# Shaping a minibinder for a DUF4440 protein

Our target is a DUF4440 domain-containing protein from Actinomyces.

Target sequence: MSRRPHESRTLSRSRTQVHPHPHASEIAPRAAADLYSLLCDAMVAADTKAIDALLTDYCVLTHMTGYPQPKVEWLGDIANGAMRYHSHEVVSVEPDTIAGFPVVRGRTRTTATLWGGRGTWNLQIVGYVVPDADPDPERNPTGFRFSRLDASTW

Starting binder: SEEVERLFKELKEKFMQLIADFKSGKDGLTAEGAEKKFDAIAKKYSDLIKEAAKGEPDEEQTKQELMLMVVHYRTELERAEKEAAEAAAQ

Every structure and binding outcome here comes from computation rather than experiment.

## Helix 3 around target T65

We begin with M69L, in the binder's third helix. The predicted grip on the target loosens sharply. M69 rests against target T65, and with leucine there, the binder cannot be placed reliably. Both side chains are hydrophobic, so shape may be the issue: leucine is shorter and branched. The starting design remains our best so far, the incumbent.

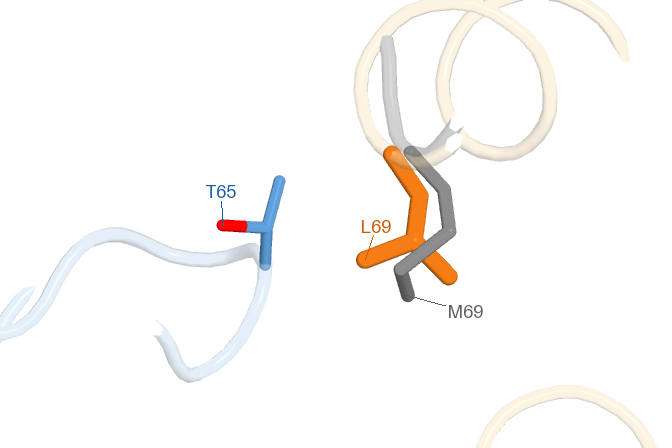
M69L laid onto the earlier pose beside target T65, with the old side chain gray, the new one orange and target residues blue. Only one of the repeated predictions is pictured each time, with dashes for its possible hydrogen bonds; the description keeps to bonds found in a majority of the models.

Next comes H72E. By the model's reckoning, this variant is a far weaker binder than the incumbent. H72 nestles among target H63, T65, Y67 and W115, and hydrogen-bonds to T65. Glutamate yields no dependable structure, but we can infer that a negative charge is a poor substitute for a ring among these largely aromatic neighbours.

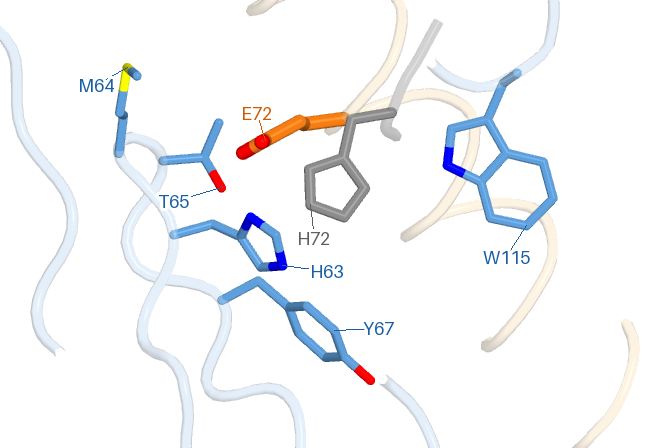
H72E with target H63, M64, T65, Y67 and W115.

Step three is E65H. The modelled interaction gains a great deal of strength. Binder E65 lay against target T153, whereas the histidine leans on target M64 and hydrogen-bonds to its backbone. That plausibly secures the loop that also carries target T65. This variant becomes the incumbent.

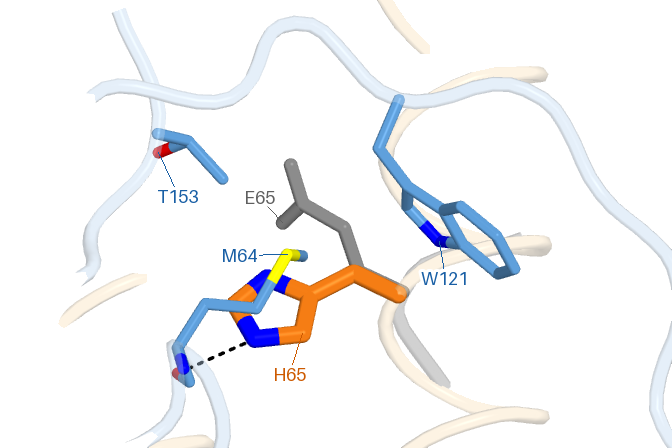
E65H with target M64, W121 and T153.

## The target's tryptophans, and a look at helix 1

Now we take Q64L, L68W, V71Y and H72Y together. Predicted recognition of the target is much poorer. In the incumbent, Q64 meets target T120 and W121, L68 fits among target M64, T65, L114, W115 and W121, and both V71 and H72 touch target W115. The variant has no trustworthy placement. Bulky aromatics may overcrowd this surface, though we cannot single out an edit, and we keep none.

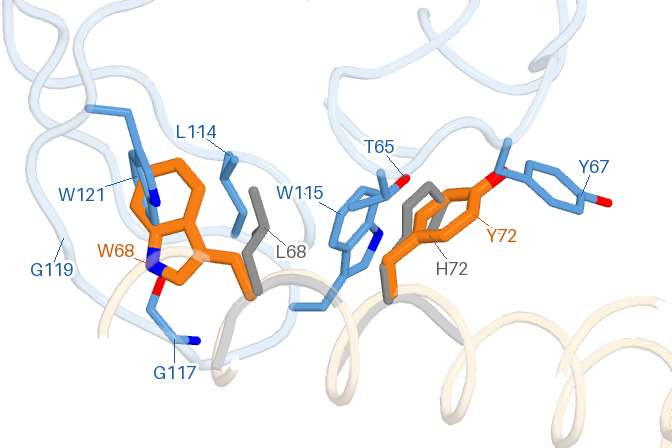
L68W and H72Y laid onto the earlier pose, with target T65, Y67, L114, W115 and W121.

Step five, E13D, takes us to helix 1. The computed grip neither tightens nor loosens appreciably. Neither side chain makes lasting contact with the target, so shortening it while preserving the charge seems to matter little. The incumbent keeps E13.

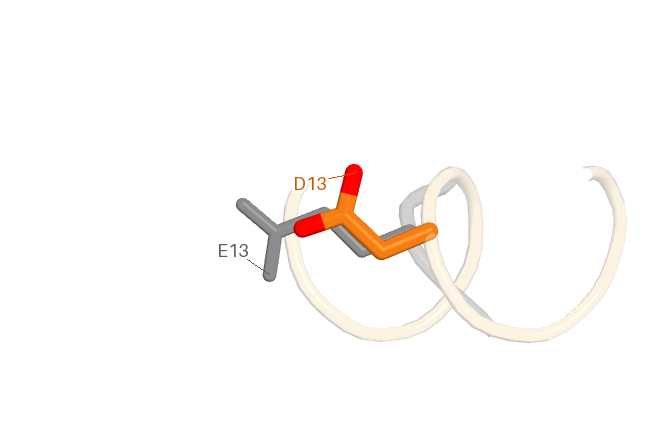
E13D, with no target residue close enough to be drawn.

Back on helix 3, we try Q64L alone. The model rates it a much weaker binder than the incumbent. The glutamine side chain hydrogen-bonds to the backbone of target T120 and lies along target W121, while its own backbone bonds to W121. Leucine leaves us no reliable complex to inspect. Perhaps a sizeable, purely nonpolar side chain sits badly beside the polar backbone of this strand.

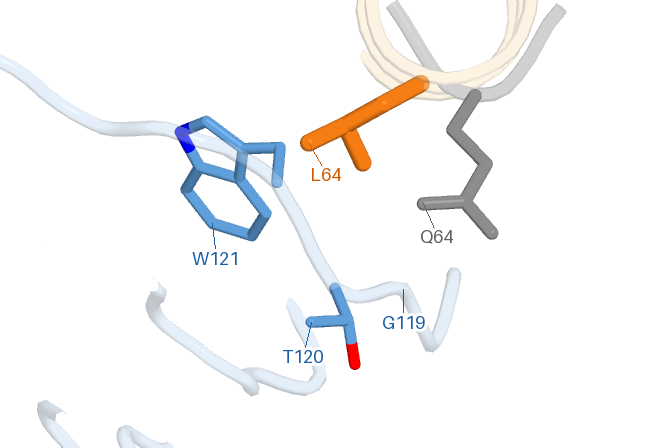
Q64L with target G119, T120 and W121.

Step seven combines Q61E, V71I, H72K and E76K. The predicted interaction loses a great deal of strength. These edits alter the residues that hydrogen-bond to target N122 (Q61), T65 (H72) and Y67 (E76), along with the valine beside target W115. No convincing arrangement emerges. Losing the histidine is a reasonable suspect, given H72E, but this step cannot separate the causes.

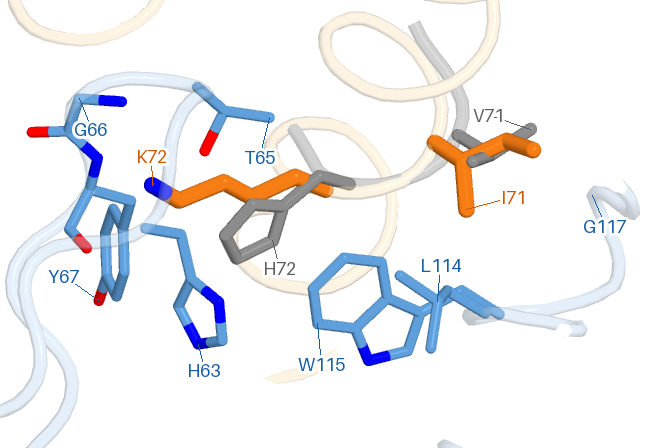
H72K and V71I laid onto the earlier pose, with target H63, T65, Y67, L114 and W115.

We return to helix 1 for K12R. Recognition of the target is predicted to stay intact. Lysine touches target G66, and so does arginine. One long, positively charged side chain apparently stands in for another, and with no clear gain, K12 stays.

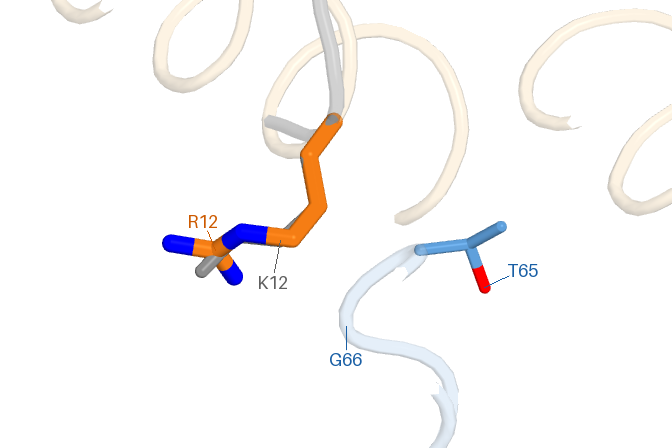
K12R with target T65 and G66.

Step nine is L68I. The modelled grip loosens greatly. Isoleucine still reaches target M64, L114 and W121, and picks up G117, but it lets go of T65 and W115. Elsewhere, binder Q61 gains contact with target W121 and a bond to the N122 backbone, and binder Q64 meets target G119, yet these do not compensate. Branching nearer the backbone probably keeps isoleucine from bridging the target's loops as leucine does.

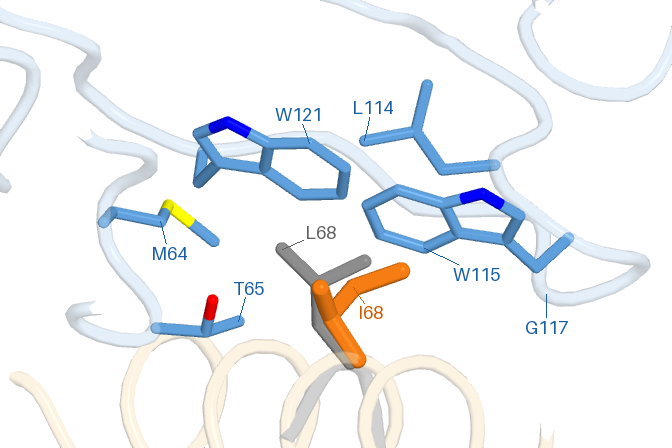
L68I with target M64, T65, L114, W115, G117 and W121.

Now consider Q64M. By the model's estimate, this binder is far weaker than the incumbent. The new methionine finds no stable contact, so the hydrogen bonds to target T120 and W121 disappear. The binder also shifts, and its Y73 loses a bond to the backbone of target Y67. As with leucine, a larger hydrophobic side chain seems ill suited here.

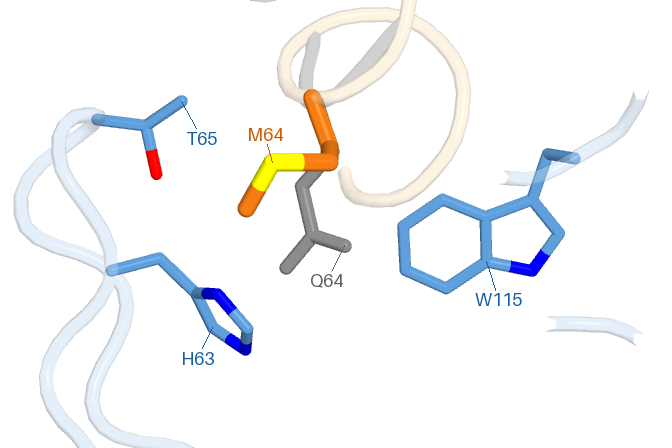
Q64M, with the old binder laid onto the new pose and target H63, T65 and W115 drawn.

## Around target G66, Y67 and W115

Step eleven brings K12A, H65Y, V71M and E76W. The computed interaction is much weaker than the incumbent's. Binder Y65 preserves histidine's contacts with target M64, and W76 still lies on target Y67, though without glutamate's hydrogen bond. Position 71 moves from target W115 to G116 and G117, while A12 gives up target G66 and only grazes T65. Binder M67, L68 and R79 also lose their packing against target G117, M64 and E73, respectively. The changes are too widespread to pin on one edit.

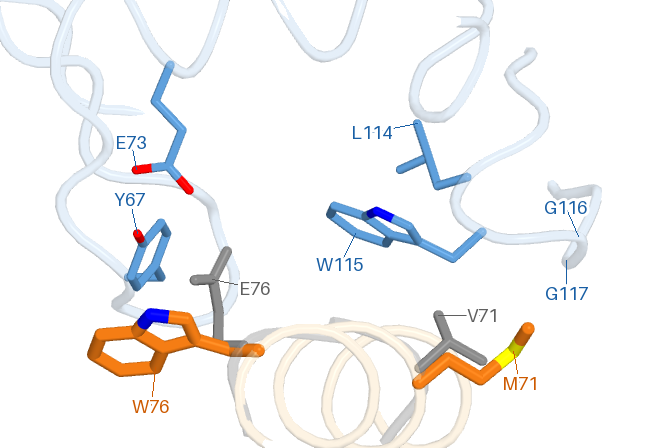
E76W and V71M with target Y67, E73, L114, W115, G116 and G117.

What about K12N on its own? Predicted recognition is far poorer. Asparagine trades lysine's contact with target G66 for a hydrogen bond to the backbone of target T65. Since arginine is tolerated, length or positive charge may matter, but the contacts alone do not explain so large a drop.

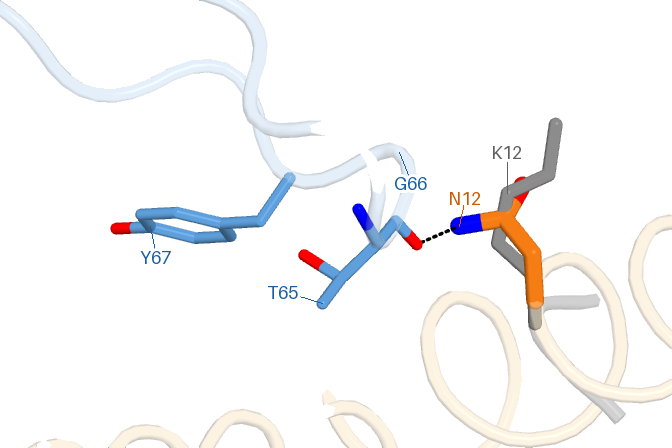
K12N with target T65, G66 and Y67.

Step thirteen is T75F. The predicted grip on the target tightens. Threonine touches target W115, and phenylalanine keeps that contact while extending to target A82. The ring presumably covers more nonpolar surface between those loops. We carry F75 forward in the new incumbent.

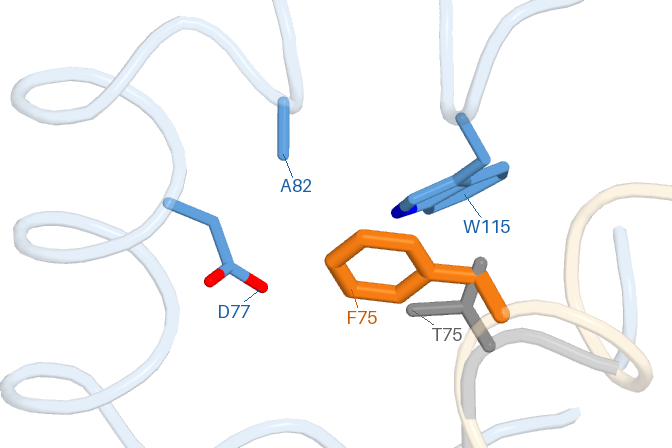
T75F with target D77, A82 and W115.

From there we try L68G. The model reckons this a far weaker binder. Glycine removes the side chain that sits among target M64, T65, L114, W115 and W121, and the binder's placement becomes uncertain. An empty hydrophobic hollow is a likely cause, and glycine may also destabilize the helix. L68 stays.

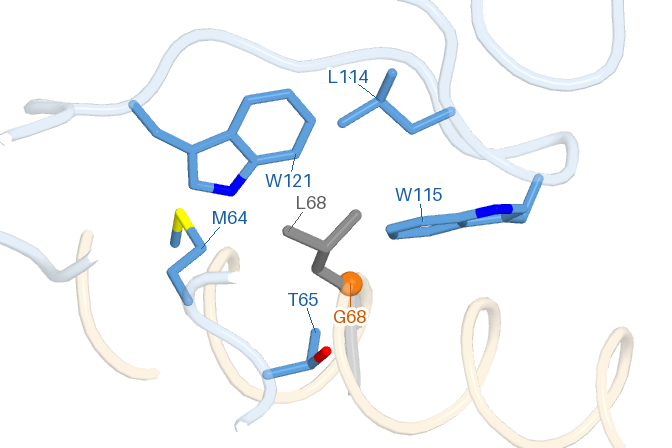
L68G laid onto the earlier pose, with target M64, T65, L114, W115 and W121.

## Along helix 3, from the target's strand to its acidic helix

Step fifteen combines K9R, Q64A, F75T and E76L. The modelled interaction gains strength over the incumbent. Position 9 has no persistent target contact before or after. A64 retains the backbone hydrogen bond to target W121, glutamine's only steady contact in this incumbent, and also tucks against that tryptophan. Returning to T75 gives up target A82 but keeps W115.

L76 still rests on target Y67. It loses glutamate's hydrogen bond there, but also removes a negative charge close to target E73 and D77. Meanwhile, binder Y73 and R79 stop packing against target Y67 and E73, respectively. Relief of repulsion and alanine's compact fit could outweigh these losses, although neither is tested alone. All four edits pass into the new incumbent.

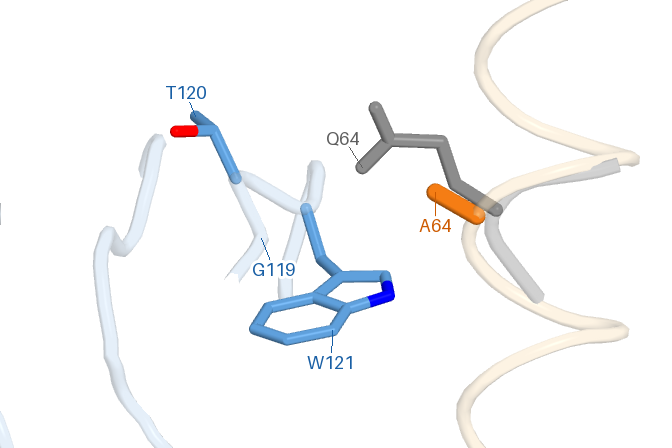
Q64A with target G119, T120 and W121.

Next is A64R. Recognition of the target is predicted to be poorer. Arginine stays against target W121 and bonds to the backbone of target T120, but the binder's backbone bond to W121 is gone. That bond, shared by glutamine and alanine, may be the more valuable one. We keep A64.

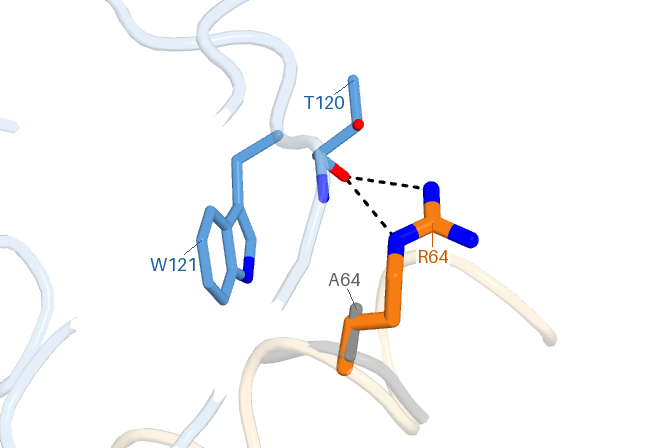
A64R with target T120 and W121.

Step seventeen joins Q61V, M67Q, L76K and R79V. The computed grip loosens. V61 touches target N122 and T153 but lacks glutamine's hydrogen bond to N122. Q67 exchanges contact with target G117 for a bond to the R118 backbone, and binder H65 gains contact with target T153. K76 stays on target Y67, hydrogen-bonds to it and forms a salt bridge with target E73, while V79 abandons arginine's bridges to E73 and D77. The gains apparently fall short of the losses, with no single edit isolated, and the incumbent stands.

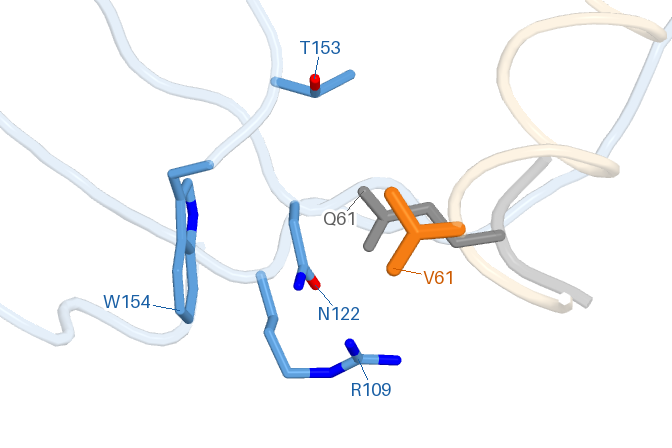
Q61V with target R109, N122, T153 and W154.

Now we try H72V. By the model's reckoning, it binds far more weakly than the incumbent. Valine still touches target T65 and W115, but loses H63, Y67 and the hydrogen bond to T65. Target W115 also changes partners, leaving binder L68 and meeting L76 and R79, while binder M67 gains target R118. A small nonpolar side chain seemingly cannot replace histidine's combination of a flat ring and hydrogen bonding.

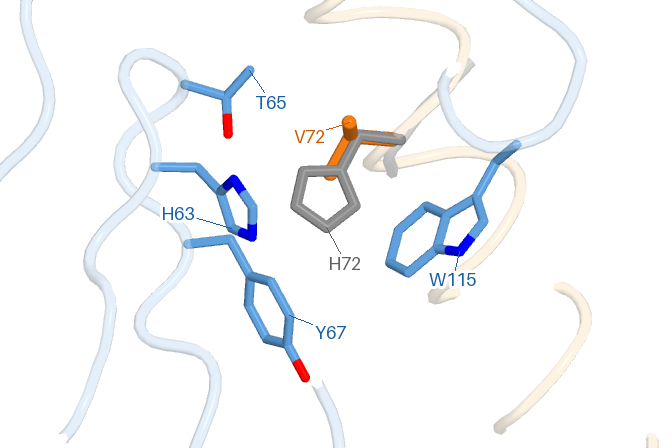
H72V with target H63, T65, Y67 and W115.

## The whole interface

The best design overall comes from step fifteen. It differs from the start by K9R, Q64A, E65H and E76L, and its predicted binding is far better, with a confidently modelled interface.

Final binder: SEEVERLFRELKEKFMQLIADFKSGKDGLTAEGAEKKFDAIAKKYSDLIKEAAKGEPDEEQTKAHLMLMVVHYRTLLERAEKEAAEAAAQ

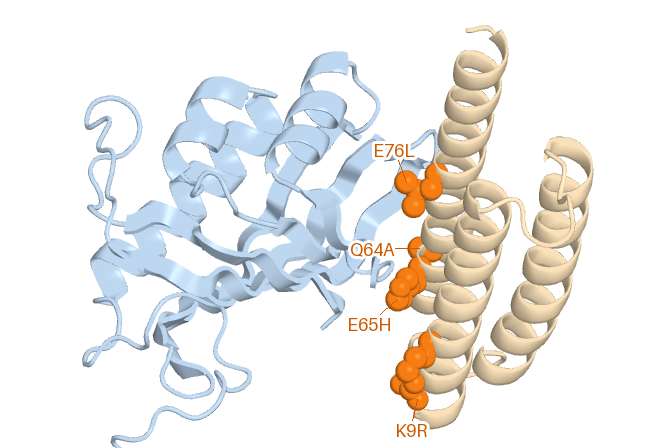
The final complex, with the target pale blue, the binder pale orange and side chains that differ from the start as orange spheres.

So what does this target want? The predictions favor a helix that spans the target's M64 to Y67 segment and its tryptophans W115 and W121. At the centre, they favor histidine at binder position 65 to bond to the target backbone, leucine at 68 to bridge the loops, methionine at 69 against target T65, and histidine at 72 among the aromatic rings. Every replacement tried at 68, 69 or 72 comes with a large predicted loss, even the conservative ones.

Around that core, the predictions favor alanine or glutamine at binder position 64, with its backbone bonded to target W121, and lysine or arginine at 12. Position 75 accepts threonine, though phenylalanine does better when compared directly. The evidence is less direct for an uncharged leucine at 76, arginine at 79 facing target E73 and D77, glutamine at 61 and methionine at 67, because these change only in groups. Binder Y73 bonds to the backbone of target T65 but is never varied.

The predictions argue against leucine, methionine or arginine at 64, a short side chain at 12, several bulky aromatics in the core and, more tentatively, a negative charge beside the target's acidic helix. Above all, they favor preserving the fit of L68 and H72 over collecting extra contacts around them.